Editing a nanobody against an AprI/Inh family metalloprotease inhibitor

The target, an AprI/Inh family metalloprotease inhibitor from Pseudomonadota: MASSLVLPSAGSLAGQWVITDKGVSCRVRLETQEMSSANGYALTLLTPCPEQLLPASSVAWRPAPDGIELLAHDGSSTVFFSREGNHYRSDIWNDTGKILKRKAG

The starting nanobody, numbered sequentially along its chain: QVQLQESGGGLVQPGGSLRLSCAASGFTLSSYSNYWVRQAPEKGLEWVSTISGGSGKTYYKDSVKGRFTVSRDNAKNTLYLQMNSLKPEDAAQYYCATGISPDPDVVYRGQGTQVTVSS

The predicted pose of the binder on its target:
């Protein structure tokens, strides 16, 4: 029998974030508008994002255990960001990978 | 109808190995991201590993990289976590989780399986 876990709410994570890798960055907004086909919430690009920084199929997001998951339209994962202190990292293998950080105030 | 059942936990010595299993029914694991998370006494829930839906890309918390391997057997609809070189700090209740809930703020998890590491 399965049990549910309540993650941090979408409202607590929503807002503007910056994705950065190797000196290249773009801004995105994690929306609270649901995208039911993805079982997540809408993701909006606020600036152009190179494909290598953010796969173009990334159109939604959801909270995940200790992380933020970006999603394709059908709910497939495109990027997983794990919490690392006060920001998130897509490759926690070492100090490399994409960084997801709230846009400063 | 959704069910997740973890098994394979137990008592091991430091440096030992365990293989955890998570049998799923009522849905297809490979259609969703699947997670291993753990919880030790007086600590919050800690993410350990993810295997993505579809492509099966794997991700690991730094402290377990090189020691733990997540995998999925689609024919058995079962998720695995191979844990090698276990340390006392790995002792915890381990859960598999998956995000098939209609509410994106909710994942489903099983009841967990206990891993104890002691000399």
């Amino acid at each position: 029998m399965a049990s549910s876990l309540v993650l941090p709410s979408a409202g607590s994570l929503a807002g503007q974030w910056v994705i950065t890798d190797k000196g290249v960055s773009c801004r995105v907004r994690l929306e609270t508008q649901e995208m039911s086909s993805a079982n997540g919430y809408a993701l909006t690009l606020l600036t152009p994002c190179p494909e290598q920084l953010l796969p173009a199929s990334s159109v939604a997001w959801r909270p995940a255990p200790d992380g933020i998951e970006l999603l394709a339209h059908d709910g497939s994962s495109t990027v997983f960001f794990s919490r690392e202190g006060n920001h998130y990292r897509s490759d926690i293998w070492n100090d490399t990978g994409k960084i997801l950080k709230r846009k400063a105030g | 109808q959704v069910q997740l059942q973890e098994s394979g936990g137990g008592l091991v010595q430091p440096g030992g190995s365990l293989r955890l299993s998570c049998a799923a029914s009522g849905f297809t694991l490979s259609s969703y991201s699947n997670y291993w998370v753990r919880q030790a006494p007086e600590k919050g829930l800690e993410w350990v590993s993810t295997i993505s839906g579809g492509s099966g890309k794997t991700y690991y918390k730094d402290s377990v990289k090189g020691r733990f391997t997540v995998s999925r057997d689609n024919a058995k609809n079962t998720l695995y976590l191979q844990m090698n070189s276990l340390k006392p700090e790995d002792a915890a209740q381990y859960y598999c989780a998956t995000g098939i809930s209609p509410d994106p703020d909710v994942v489903y998890r099983g009841q967990g399986t206990q891993v104890t590491v002691s000399s």

All structures and effects on binding here are a prediction model's presumably reasonable guesses, not measurements.

1. Against the starting design, our first template, Tyr35→Gln +Val106→Glu likely loses heavily on binding. In the template, CDR1's Tyr35 lies against target Ala64, Pro65 and Phe80 and hydrogen-bonds to target Glu69. CDR3's Val106 touches target Ser4 and bonds through its backbone to target Arg62. The variant cannot be placed reliably. Losing the aromatic ring is a plausible cause, but either edit could be responsible.

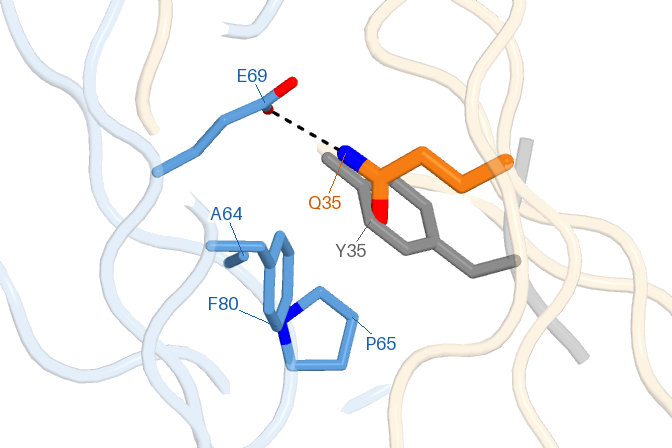
Tyr35→Gln beside target Ala64, Pro65, Glu69 and Phe80, with the old side chain gray, the new one orange and the target's residues blue. Only one of the repeated predictions is pictured each time, with dashes for its possible hydrogen bonds; the discussion ignores those that don't recur across predictions.

2. For binding to the target, Tyr35→Asn + Asp105→Val is predicted to be very harmful. Asp105 in CDR3 pairs backbone to backbone with target Leu7, touches target Ser9 and hydrogen-bonds to target Tyr41. Valine's side chain cannot hydrogen-bond, and asparagine lacks tyrosine's reach and broad face, which may be why no convincing complex emerges.

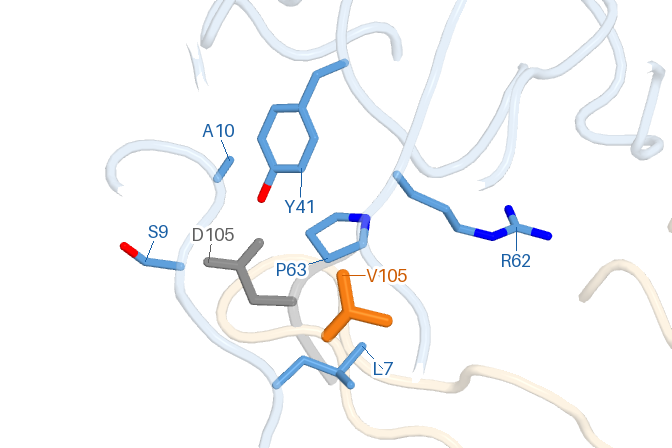
Asp105→Val with target Leu7, Ser9 and Tyr41.

3. It seems that Gly99→Pro + Ile100→Ser, placed in the template, is favorable to predicted binding. In CDR3, Gly99 makes backbone hydrogen bonds to target Asn39 and Arg62, while Pro99 keeps the first and rests against the arginine instead. Ile100 only grazes target Asn39, and Ser100 has no lasting contact. Proline may stiffen the loop while serine removes a little-used greasy side chain, though their shares cannot be separated. Both edits join the template.

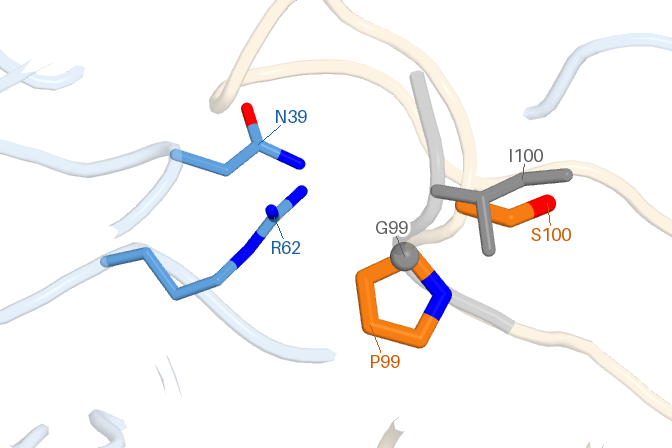
Gly99→Pro + Ile100→Ser with target Asn39 and Arg62.

4. Against the new template, Ser33→Glu + Asp105→Asn likely loses by a wide margin on binding. Ser33 in CDR1 hydrogen-bonds to target Glu69, so glutamate there would bring two negative charges together. Asparagine could in principle keep Asp105's bond to target Tyr41. That makes Glu33 the likelier culprit, but there is no trustworthy pose to check.

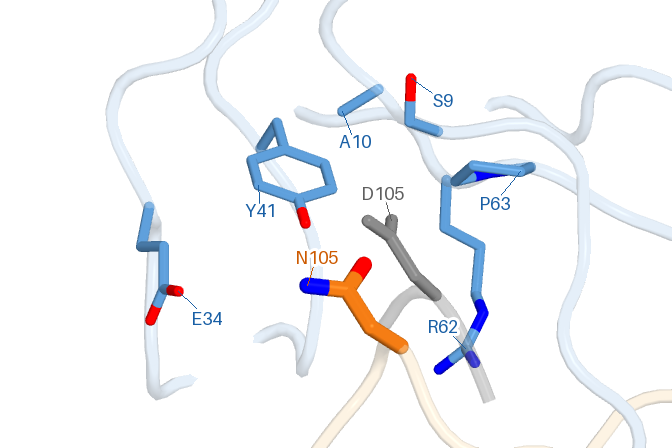
Asp105→Asn overlaid on the template's pose, near target Ser9, Tyr41 and Arg62.

5. For binding, Tyr35→Gln + Val107→Ala is expected to be very damaging. Val107 in CDR3 pairs its backbone with target Leu5 and nestles against target Leu5 and Leu7. Alanine would cover less of those leucines, just as glutamine would probably cover target Ala64 and Pro65 less well than Tyr35 does. The model finds no dependable arrangement.

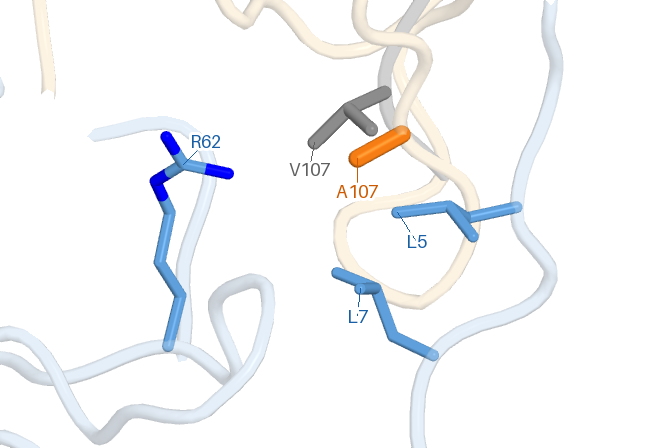
Val107→Ala with target Leu5, Leu7 and Arg62.

6. Placed in the template, Tyr35→Asn + Thr50→Arg seems strongly unfavorable to modelled binding. Thr50 in CDR2 sits against target Phe80, where a long, charged arginine may not fit. Asparagine at 35 is probably too short to retain the bond to target Glu69. Both explanations rest on the old contacts, since the variant's position is uncertain.

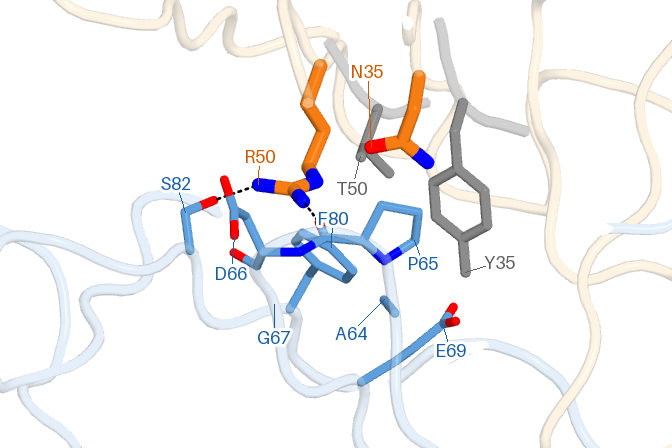
Tyr35→Asn + Thr50→Arg with target Ala64, Pro65, Glu69 and Phe80.

7. Against the template, Tyr35→Arg + Asp103→Lys likely loses badly on binding. Arginine might pair with target Glu69, but it would give up the ring's fit against target Ala64 and Pro65. Asp103 in CDR3 only brushes target Asn39 and Arg62, though a lysine there could be repelled by that arginine. No credible pose results.

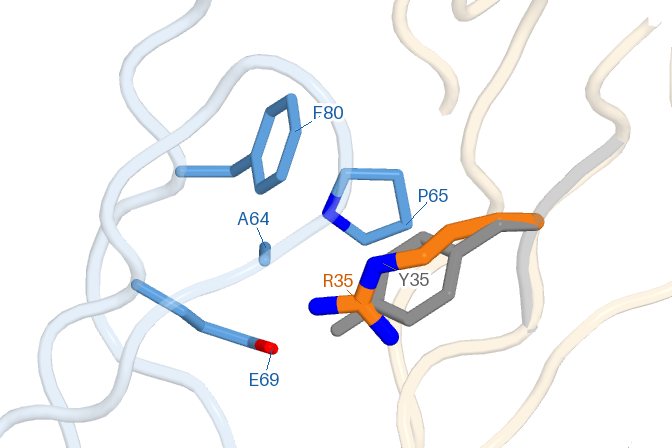
Tyr35→Arg overlaid on the template's pose, with target Ala64, Pro65, Glu69 and Phe80.

8. For binding to the target, Ser33→Asp + Pro104→Ile is computed to be very harmful. Again an acid replaces the serine facing target Glu69. Pro104 in CDR3 fits against target Asn39, Gly40 and Tyr41, with a backbone bond to target Arg62, and isoleucine may distort that turn. Either problem could explain why the model cannot settle on a complex.

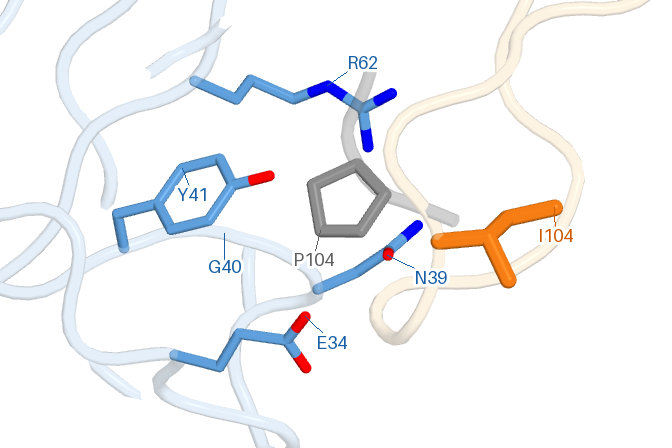
Pro104→Ile overlaid on the template's pose, with target Asn39, Gly40, Tyr41 and Arg62.

9. It seems that Pro104→Phe + Asp105→Val is highly unfavorable to predicted binding. Both original residues engage target Tyr41, one through a compact ring and the other through a hydrogen bond. The variant has no reliable placement, which suggests that extra hydrophobic surface cannot replace shape and polarity here.

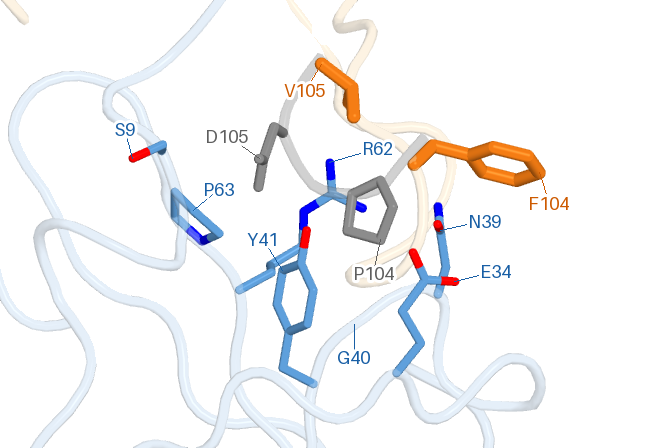
Pro104→Phe + Asp105→Val overlaid on the template's pose, with target Asn39, Gly40 and Tyr41.

10. Against the template, Ser33→His + Val107→Ile likely loses a great deal of binding. Both edits add bulk, histidine where serine bonds to target Glu69 and isoleucine where valine meets target Leu5 and Leu7. Crowding is a reasonable guess, but with two edits and no clear pose, the conservative isoleucine cannot be judged alone.

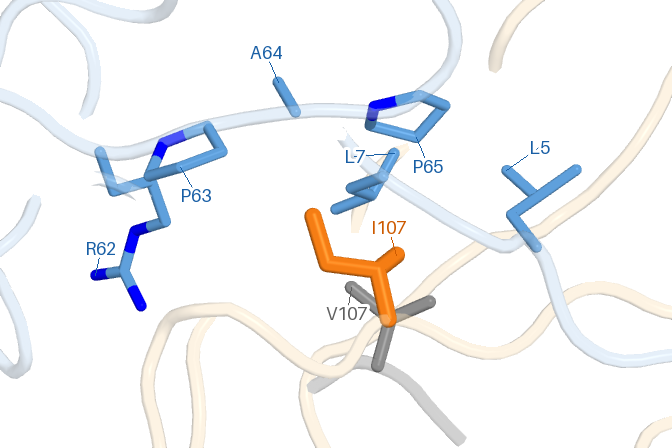
Val107→Ile with target Leu5, Leu7 and Arg62.

11. For binding, Ser52→Lys + Tyr59→Lys is predicted to be harmful. In CDR2, Ser52 hardly reaches target Ser77, while Tyr59 lies against target Phe80 and Ile92. Lys52 now touches target Asp74 and Gly75, Lys59 touches target Ser77 and Thr78, and each bonds to the target's backbone. The nanobody shifts, gaining framework contacts with target Trp93 but losing Ser33's bond to target Glu69 and Tyr35's contact with target Ala64. The new contacts apparently do not repay those lost.

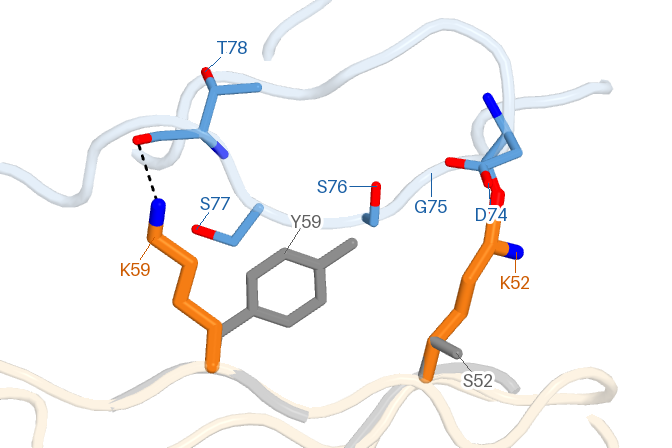
Ser52→Lys + Tyr59→Lys with target Asp74, Gly75, Ser77 and Thr78, the template overlaid on the variant's pose.

12. Placed in the template, Pro99→His + Pro102→Asp seems very unfavorable to computed binding. His99 still leans on target Arg62 but lacks the backbone bond to target Asn39, which CDR3 position 102 only skims before and after. The nanobody moves, separating its Ser33 from target Glu69 and its framework Trp47 from target Pro65 and Asp66. Removing two prolines may loosen the loop enough to disturb distant contacts.

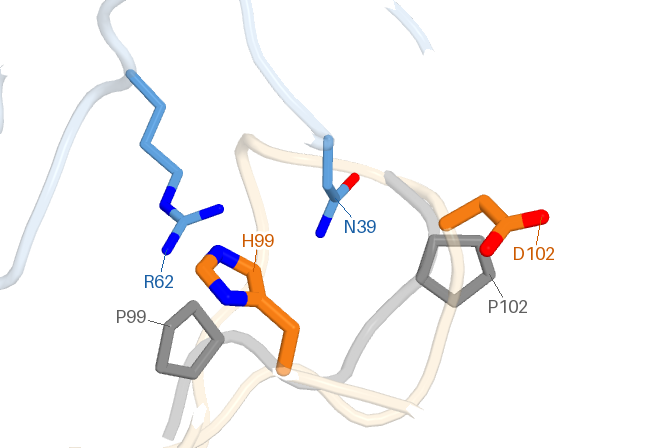
Pro99→His + Pro102→Asp with target Asn39 and Arg62.

13. Against the template, Asp103→Ser + Asp105→Gly likely loses on binding. Position 103 stays marginal to the interface. Gly105 keeps the backbone pairing with target Leu7 but has no side chain to bond to target Tyr41. That loss, perhaps with added flexibility, is the most direct explanation, although framework Leu45 and Trp47 also lose touch with target Leu5 and Pro65, respectively.

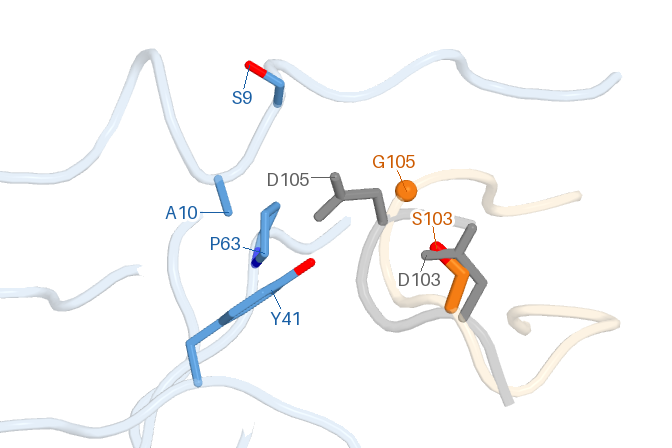
Asp103→Ser + Asp105→Gly with target Ser9, Ala10, Tyr41 and Pro63.

14. For binding to the target, Thr58→Val + Tyr108→Phe is expected to be harmful. Each edit removes a hydroxyl. CDR2 position 58 has no persistent target contact either way, and CDR3 position 108 touches target Ala2 with either ring. The contacts do not explain this result.

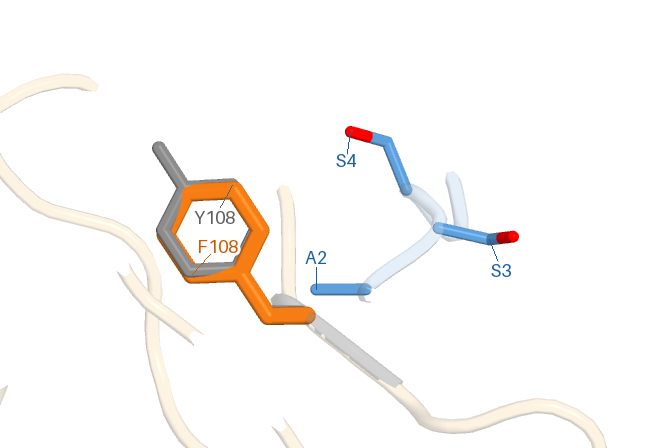
Tyr108→Phe with target Ala2, Ser3 and Ser4.

15. It seems that Gly53→Ser + Ser101→Pro is favorable to predicted binding. Where Gly53 in CDR2 has no stable contact, serine hydrogen-bonds to the backbone of target Ser77. In CDR3, Pro101 rests against target Asn39 in place of Ser101's backbone bond, and Pro99's bond to that residue goes too. Framework Asp62 gains a salt bridge to target Arg89, although the binder's like-charged Lys65 also comes near that arginine. The new polar contacts or a stiffer loop could account for the gain. Both edits are carried forward.

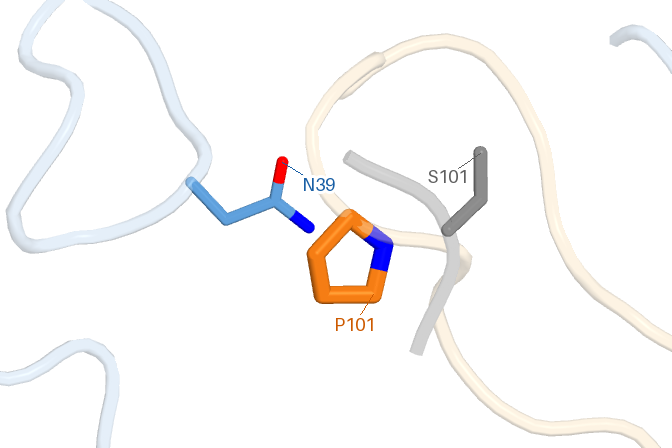
Ser101→Pro with target Asn39.

16. Against this template, Ser52→Leu + Asp105→Ser likely wins on binding. Leu52 lies against target Ser77, which the smaller serine scarcely reaches. Ser105 keeps the hydrogen bond to target Tyr41, though not the backbone pairing with target Leu7. The binder's Ser33 and Ser53 gain bonds to target Ser77, and its Pro104 meets target Glu34. A snugger fit in both regions seems plausible, and the pair enters the template.

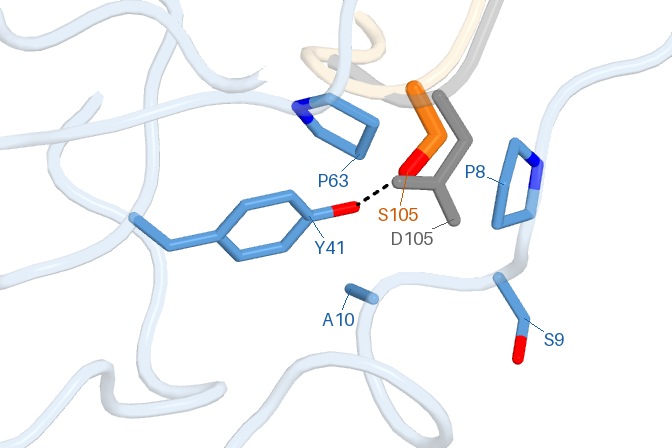
Asp105→Ser with target Pro8, Ser9 and Tyr41.

17. For binding, Ser53→Ile + Ser105→Gly is modelled as harmful. Ile53 touches target Ser76 and Ser77 but gives up serine's hydrogen bonds to the latter. Gly105 loses the bond to target Tyr41, as in trial 13, and retains only glancing contacts. Added packing apparently cannot make up for the missing hydroxyls.

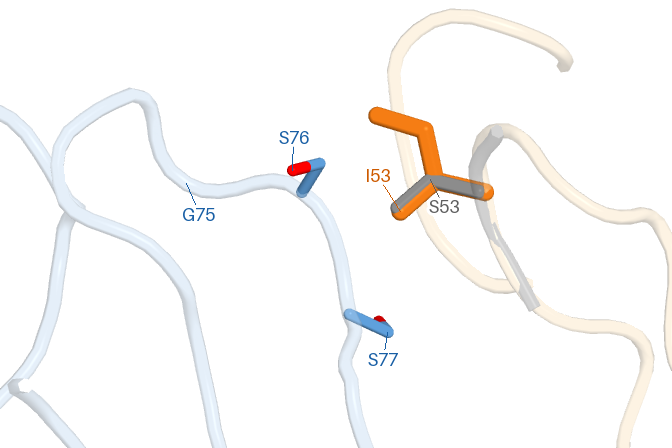
Ser53→Ile with target Gly75, Ser76 and Ser77.

18. Placed in the template, Ser53→Pro + Pro101→Thr seems strongly unfavorable to predicted binding. Proline at 53 removes the hydroxyl facing target Ser77 and may bend CDR2, while threonine at 101 replaces the ring lying against target Asn39. The variant cannot be positioned with confidence, so these causes remain guesses.

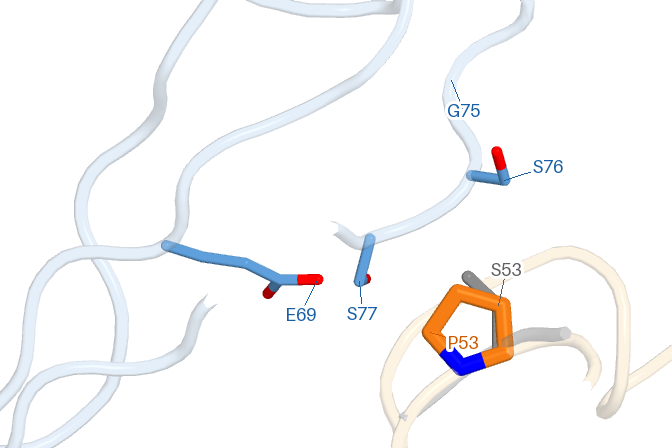
Ser53→Pro overlaid on the template's pose, with target Glu69, Ser76 and Ser77.

19. Against the template, Ser30→Gly + Pro101→Ser likely ties on binding. CDR1 position 30 makes no sustained contact in either form, and Ser101 trades proline's packing for the earlier backbone bond to target Asn39. Either way of meeting that residue seems acceptable, which hints that Ser53 matters more than Pro101 in trial 15. The template stays unchanged.

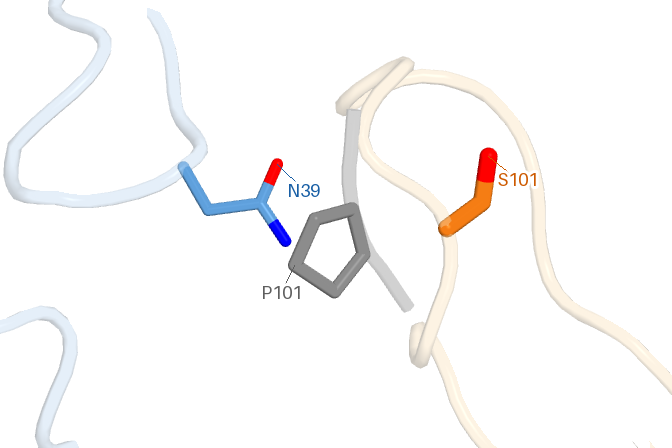
Pro101→Ser with target Asn39.

The best design overall comes from trial 16 and is predicted to bind far better than the start. It carries Ser52→Leu + Gly53→Ser + Gly99→Pro + Ile100→Ser + Ser101→Pro + Asp105→Ser, and its interface is modelled with confidence.

Its sequence: QVQLQESGGGLVQPGGSLRLSCAASGFTLSSYSNYWVRQAPEKGLEWVSTILSGSGKTYYKDSVKGRFTVSRDNAKNTLYLQMNSLKPEDAAQYYCATPSPPDPSVVYRGQGTQVTVSS

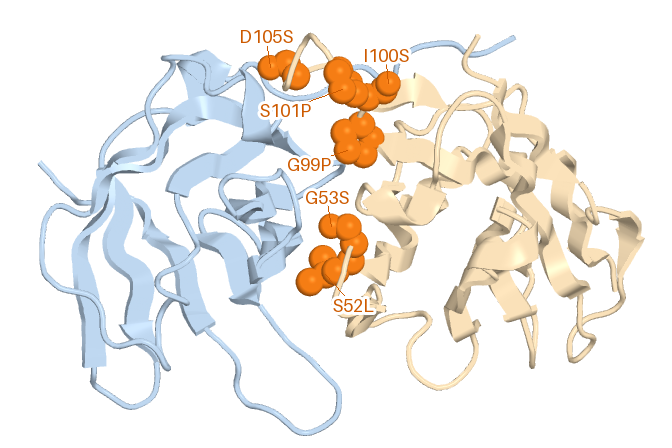
The whole final complex, with the target pale blue, the binder pale orange and the side chains that differ from the start as orange spheres.

So what does this target want? Every trial pairs two edits, so preferences at single positions are inferences. Around target Ala64, Pro65, Glu69 and Phe80, the predictions favor a small, neutral hydrogen-bond donor at binder position 33 and a tyrosine at 35, supported by the binder's Trp47, Thr50 and Tyr59. Beside target Ser77, they favor leucine at 52 for packing and serine at 53 for hydrogen bonding.

In CDR3, the predictions favor prolines at 99 and 104, against target Arg62 and the stretch from target Asn39 to Tyr41, with either proline or serine at 101. Position 105 does best with a small polar side chain that can bond to target Tyr41, and it need not be charged. The binder's Val107 covers target Leu5 and Leu7 and, along with framework Arg109, pairs with the backbone of the target's N-terminal segment.

The predictions argue against acids or bulk at binder position 33, replacing the tyrosine at 35, lysines at 52 and 59 together, larger hydrophobic residues at 104, and losing the hydrogen-bonding side chains at 53 and 105.